Sequence variants of a minibinder against a Levilactobacillus surface layer protein

The binder covers a surface of the Levilactobacillus surface layer protein A domain-containing protein where loops meet strands and short helical segments, presenting a mixture of hydrophobic, polar and charged side chains. All structures and binding outcomes described here are computed predictions, not laboratory measurements.

Target sequence: MRKIAKLAMTAMTVLLVGGTVSTTASAATWHKGTPKALRGKYQGKRTSSVQGFGPAYTLTAKKFDISESNMPDQLVTHLKYKKIGTHLYRLKGHMAKSGFVLGGNMDYAVYRKSKTFAYTGYSYHKKHGFSKYDYAKKVNHFKDGGAILH

Starting binder sequence: SSSEKFRRILTILYHDQKIFLERQVKNRSFEGEGEEEDFKRKMKDGFIDSLRDLYRENYDEFGSPENERRLEEYLELVRGL

The 81-residue minibinder lays its first helix across this surface, while its second helix meets the target loop bearing F100 and L102. Each round makes one edit to the binder and compares the result with the working design, the best variant up to that point.

Round 1 introduces G46S in the second helix, where the glycine only grazes target F100. The predicted outcome is no real change in binding, and the edit is not kept. The serine rests against F100, but binder F20 loses contact with target E68 and binder K42 with target L102, so gains and losses may cancel.

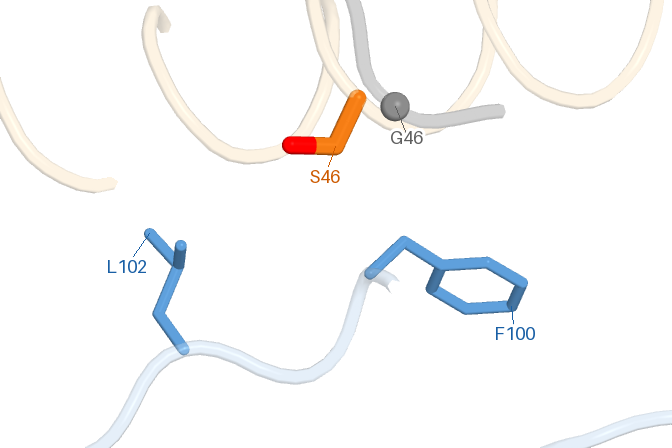
G46S beside target F100 and L102, with the old side chain in gray, the new one in orange and target residues in blue. Throughout, dashed lines are the polar contacts of just the one model drawn; the text counts only contacts that most of the models share.

Round 2 makes K42E, reversing the charge of a second-helix lysine that lies against target L102. With this edit the model shows steady binding, and K42 stays. Glutamate also touches L102, suggesting that the contact uses the hydrocarbon stem of either side chain, whatever its charge.

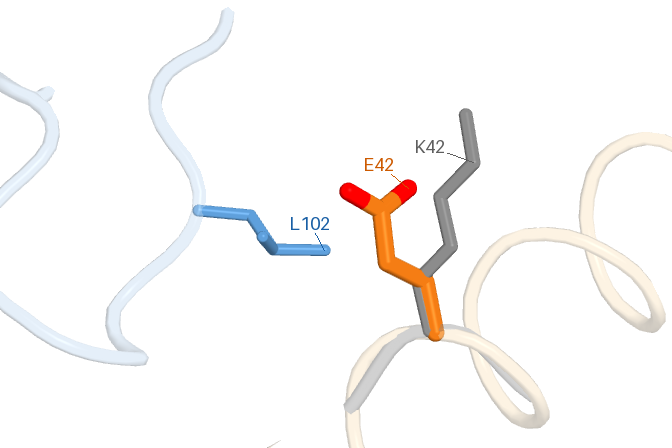
K42E beside target L102.

Round 3 tests R23P in the first helix, where the arginine touches target P55 and forms a salt bridge with target E68. The calculations indicate that the edit strongly disfavors complex formation, and it is dropped. The binder can no longer be placed reliably on the target. Proline removes the positive charge and lacks the backbone NH that a helix uses, so it probably damages both the salt bridge and the helix.

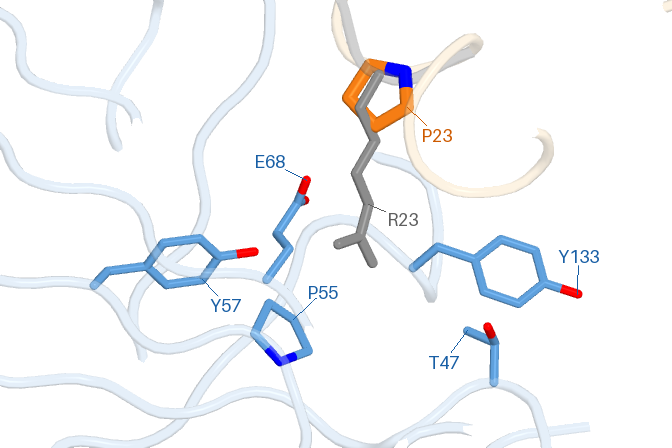
R23P with target T47, P55, Y57, E68 and Y133.

Round 4 makes F39Y, adding a hydroxyl to a second-helix ring that leans on target L102. The edit brings an improvement in predicted binding and enters the working design. Tyrosine keeps the L102 contact, and hydrogen bonds appear from binder D16 to target S69 and from binder N27 to target Y119, although some hydrophobic contact is lost elsewhere. The hydroxyl gains no target partner, so the benefit may come from a shift in how the binder sits.

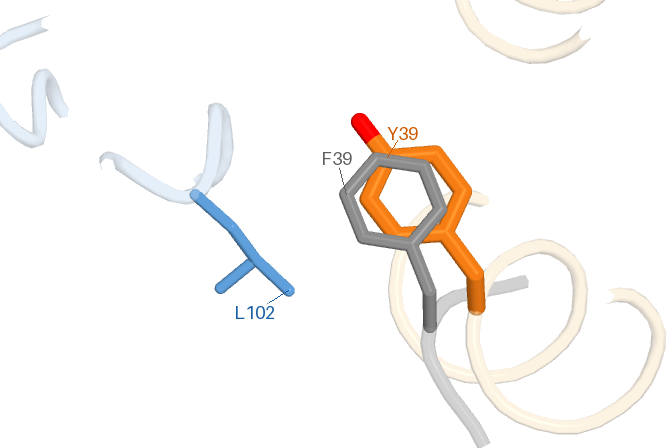
F39Y beside target L102.

Round 5 introduces R23E, replacing the arginine that pairs with target E68, touches P55 and now hydrogen-bonds to the backbone of target Y133. Modelled binding worsens, and R23 is retained. The glutamate places a negative charge close to E68, most likely turning an attraction into a repulsion.

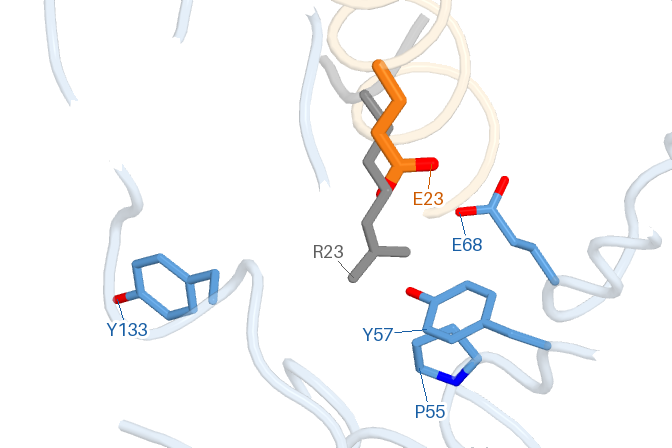
R23E with target P55, Y57, E68 and Y133.

Round 6 tests D16T in the first helix, where the aspartate hydrogen-bonds to target loop residues S69 and N70. The outcome is a large loss of predicted binding, and the edit is discarded. Threonine touches target N70 and M71 but makes neither hydrogen bond. Its β-branched shape, generally unfavorable in helices, may keep its hydroxyl from facing the loop.

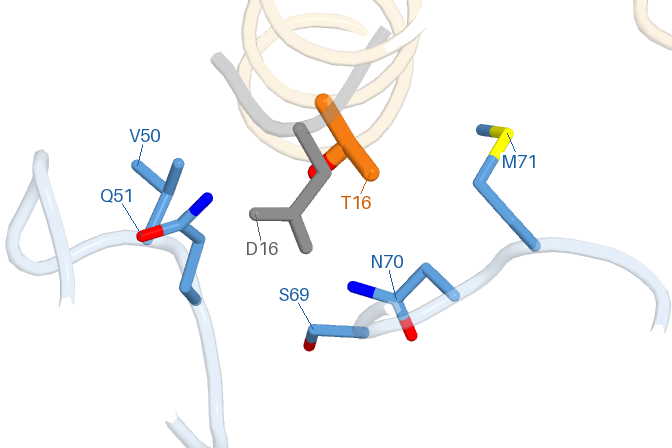
D16T with target V50, Q51, S69, N70 and M71.

Round 7 makes E57D, shortening a second-helix glutamate that has no consistent contact with the target. With this edit, binding is expected to stay level, and the working design is unchanged. Aspartate likewise stays clear of the target and carries the same charge, which probably explains the result.

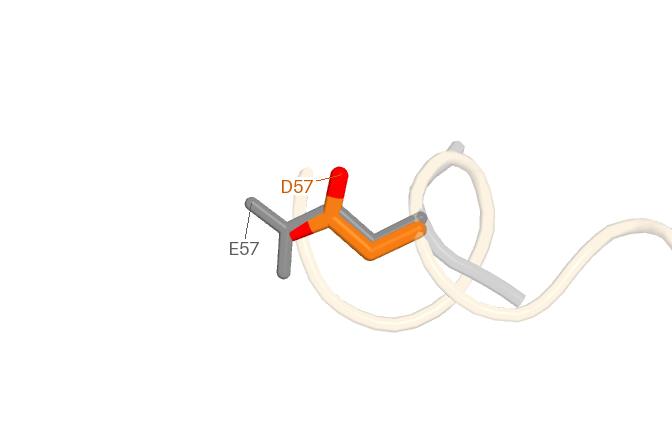
E57D, with no target residue near enough to be drawn.

Round 8 introduces G46T at the glycine that lightly brushes target F100. The calculations indicate that this disfavors complex formation, so glycine remains. Threonine presses against F100, and binder F20 loses its contact with target E68. Serine did both in the starting design without a penalty, so the contacts alone do not explain the difference; threonine's extra bulk or branching may.

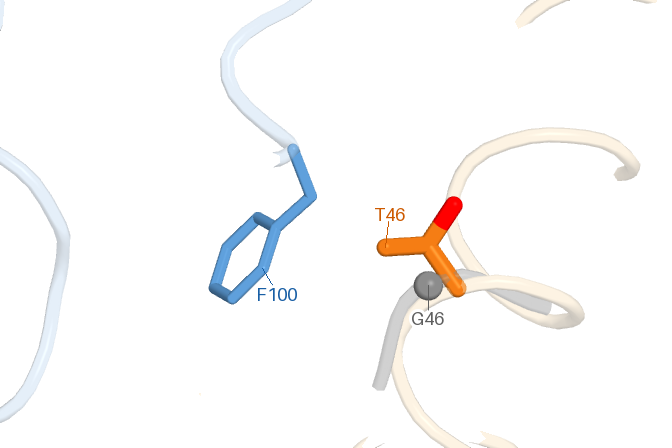
G46T beside target F100.

Round 9 tests K26I near the end of the first helix. The lysine lies along target Y124, forms a salt bridge with target D134 and shares a backbone hydrogen bond with target G121. The edit gives no appreciable shift in predicted binding and is not adopted. Isoleucine keeps only the Y124 contact, while binder R23 takes up a salt bridge with D134. A sizeable nonpolar side chain against the tyrosine ring may suffice, perhaps helped by that compensation.

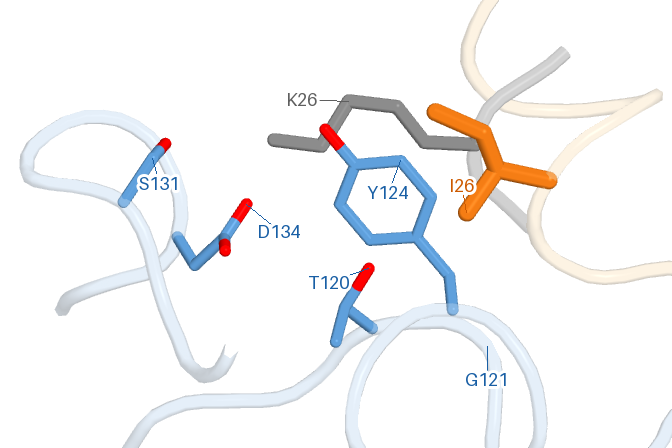
K26I with target T120, G121, Y124, S131 and D134.

Round 10 makes R28L at the end of the first helix, where the arginine hydrogen-bonds to the backbone of target L102 and touches target M106. Computed binding worsens, and R28 stays. Leucine meets target G104 and M106, but its side chain cannot donate a hydrogen bond, and the salt bridge from binder K26 to target D134 also disappears. The added nonpolar contact apparently does not replace these polar links.

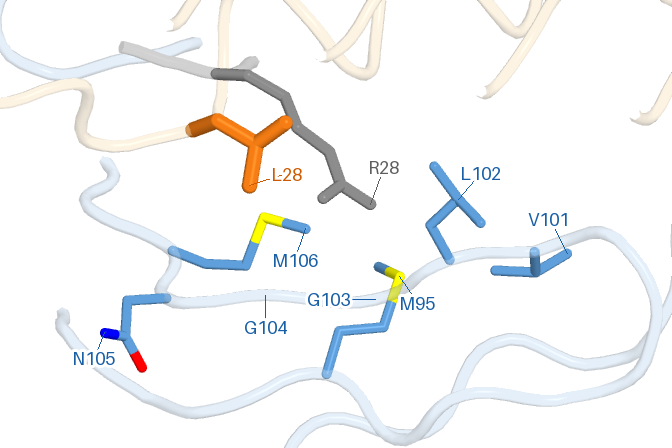
R28L with target M95 and the stretch from V101 to M106.

Round 11 introduces K26N, again replacing the lysine that engages target G121, Y124 and D134. The predicted outcome is a loss of binding, and the edit is set aside. Like isoleucine, asparagine retains only the Y124 contact, so the missing salt bridge is unlikely to be the whole cause. A shorter, polar side chain probably covers the aromatic ring less well.

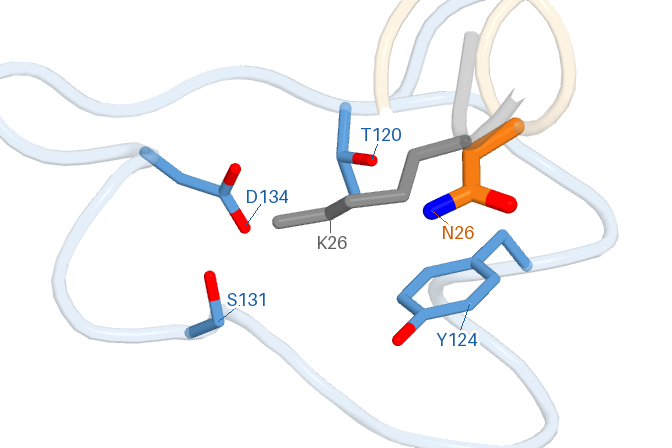
K26N with target T120, Y124, S131 and D134.

Round 12 tests D16S at the aspartate that hydrogen-bonds to target S69 and N70. With this edit the model shows tighter binding, and it joins F39Y in the working design. Serine sits against N70 and hydrogen-bonds to it, and binder F20 regains contact with target F100, although binder H15 loses its bonds to target T47 and S48. A small, unbranched side chain seems able to offer the loop a hydroxyl where threonine could not.

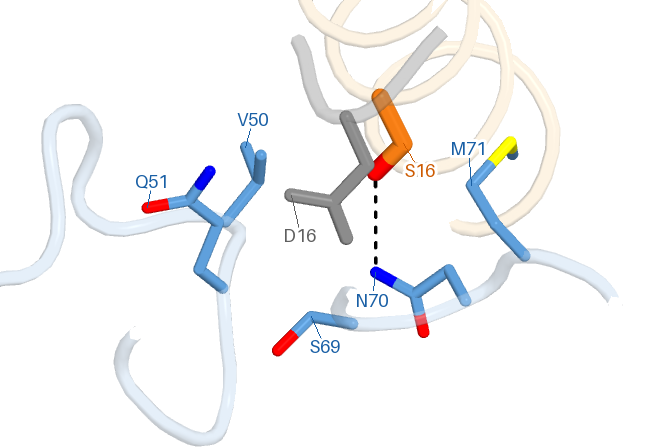
D16S with target V50, Q51, S69, N70 and M71.

Round 13 makes F30I in the loop after the first helix, where the phenylalanine has no lasting contact with the target. The edit yields an improvement in predicted binding and is carried forward. Isoleucine makes no lasting contact either, but binder Q17 now touches target M71, binder N27 settles against target Y119, and several hydrogen bonds rearrange. No direct contact explains the gain, which may arise from an altered loop conformation.

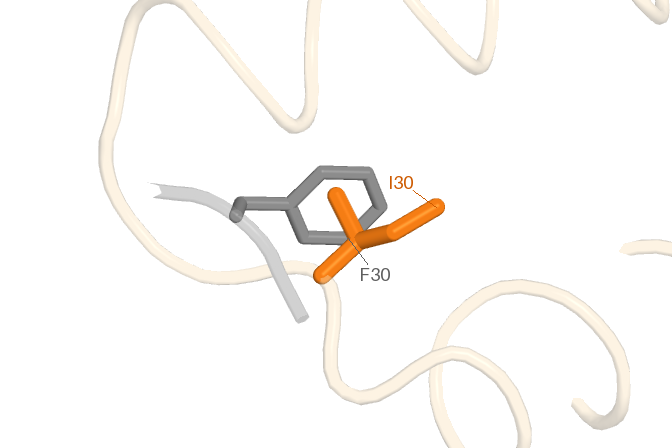
F30I, with the old binder laid onto the new pose and no target residue near enough to be drawn.

Round 14 introduces F20T in the first helix, where the ring nestles among target E68, M71, Q74, F100 and V101. Modelled binding worsens sharply, and F20 is kept. Threonine hydrogen-bonds to E68 and touches M71 but reaches none of the others. It probably leaves this largely hydrophobic pocket underfilled, at a cost the new hydrogen bond cannot repay.

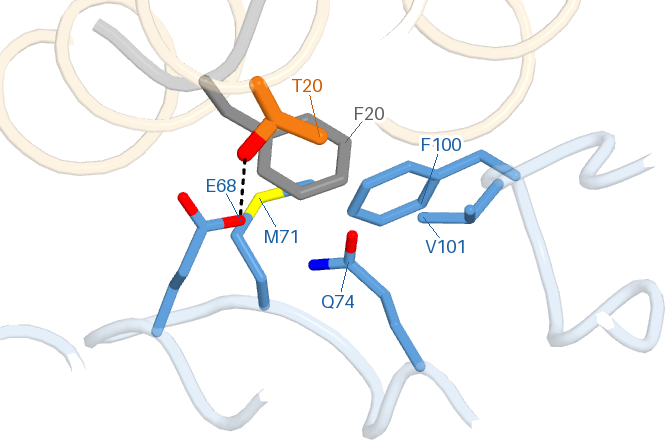
F20T with target E68, M71, Q74, F100 and V101.

Round 15 tests K26A, truncating a lysine that now hydrogen-bonds to target S131 as well as engaging target Y124 and D134. The outcome is a large loss of predicted binding, so lysine remains. Alanine still touches Y124 and makes a backbone hydrogen bond with target G121, but the links to S131 and D134 are gone. Since isoleucine was tolerated without them in an earlier working design, the likely problem is that a methyl group covers too little of Y124.

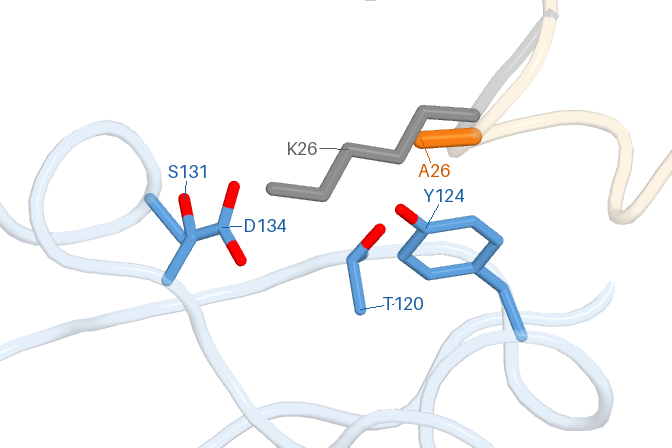
K26A with target T120, Y124, S131 and D134.

Round 16 makes R23K, where the arginine now hydrogen-bonds to target Y57 alongside its salt bridge with target E68. The calculations indicate that the edit is neutral toward complex formation, and it is not taken up. Lysine loses the Y57 bond but preserves the pairing with E68. Together with the proline and glutamate results, this suggests that positive charge matters more here than arginine's particular shape.

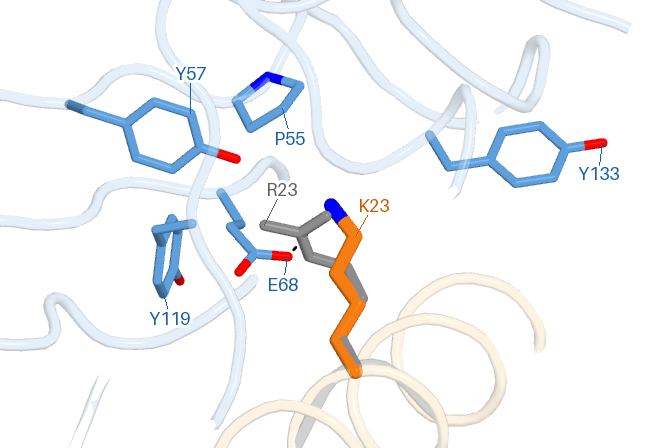
R23K with target P55, Y57, E68, Y119 and Y133.

Round 17 introduces I12V, trimming a first-helix isoleucine that rests on target V50. The edit produces no real shift in computed binding, and I12 stays. Valine still reaches V50, so the extra carbon of isoleucine appears to add little.

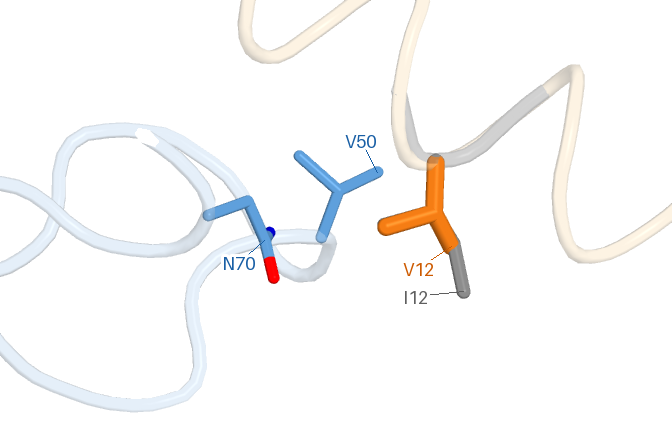
I12V with target V50 and N70.

Round 18 tests E31L in the binder loop, where the glutamate lies against target K127 and forms a salt bridge with it. Predicted binding holds, and the working design keeps E31. Leucine instead contacts target S123 and Y124, apparently exchanging a charge pair for nonpolar contact of similar value.

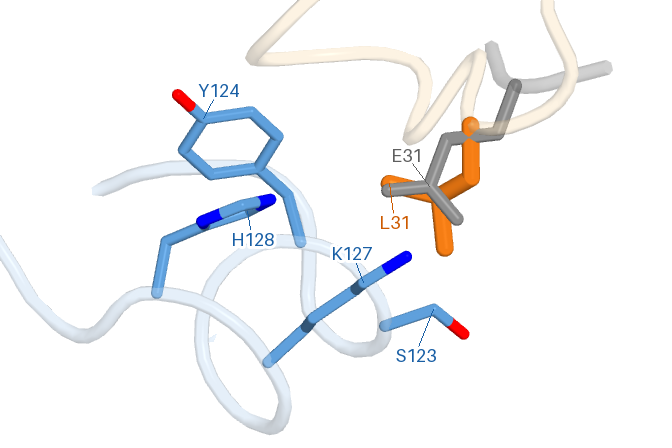
E31L with target S123, Y124, K127 and H128.

Round 19 makes I12T, putting a polar side chain in place of the isoleucine that touches target V50. The predicted outcome is essentially unchanged binding, and the edit is not kept. Threonine maintains the V50 contact, as valine did, suggesting that any of these β-branched residues can serve here.

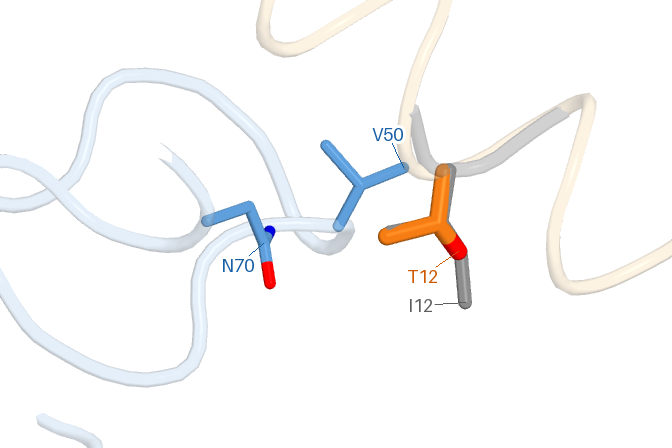
I12T with target V50 and N70.

The best design overall carries D16S, F30I and F39Y. It is predicted to bind far better than the starting design, and its interface is modelled with confidence.

Final binder sequence: SSSEKFRRILTILYHSQKIFLERQVKNRSIEGEGEEEDYKRKMKDGFIDSLRDLYRENYDEFGSPENERRLEEYLELVRGL

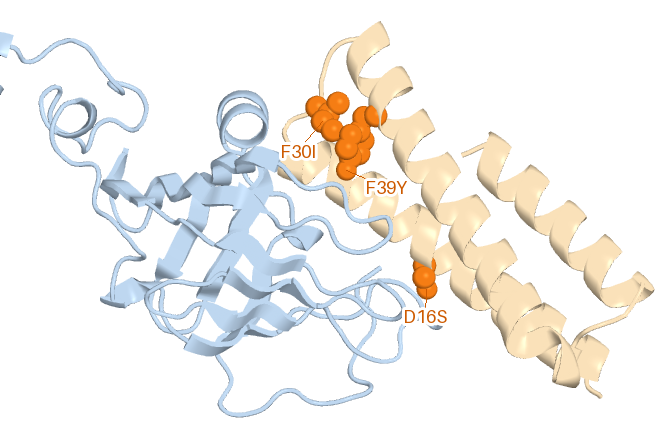
The whole final complex, with the target in pale blue, the binder in pale orange and the side chains that differ from the start as orange spheres.

The predictions favor a binder whose first helix carries most of the interface. Position 20 is best served by a large hydrophobic ring among target M71, F100 and V101, and position 23 by a positive charge, arginine or lysine, facing target E68. Position 26 favors substantial aliphatic surface against target Y124, from lysine or isoleucine. At position 16, serine is the best tested partner for target N70, and position 28 favors arginine, which can hydrogen-bond to the backbone of target L102. In supporting roles, tyrosine at position 39, against target L102, and isoleucine at loop position 30 are each preferred to phenylalanine, probably for indirect reasons. Binder positions 12, 31, 42 and 57 tolerate the substitutions tried.

The predictions argue against proline or a negative charge at binder position 23, threonine at 16, 20 or 46, a short side chain such as alanine or asparagine at 26, and leucine at 28.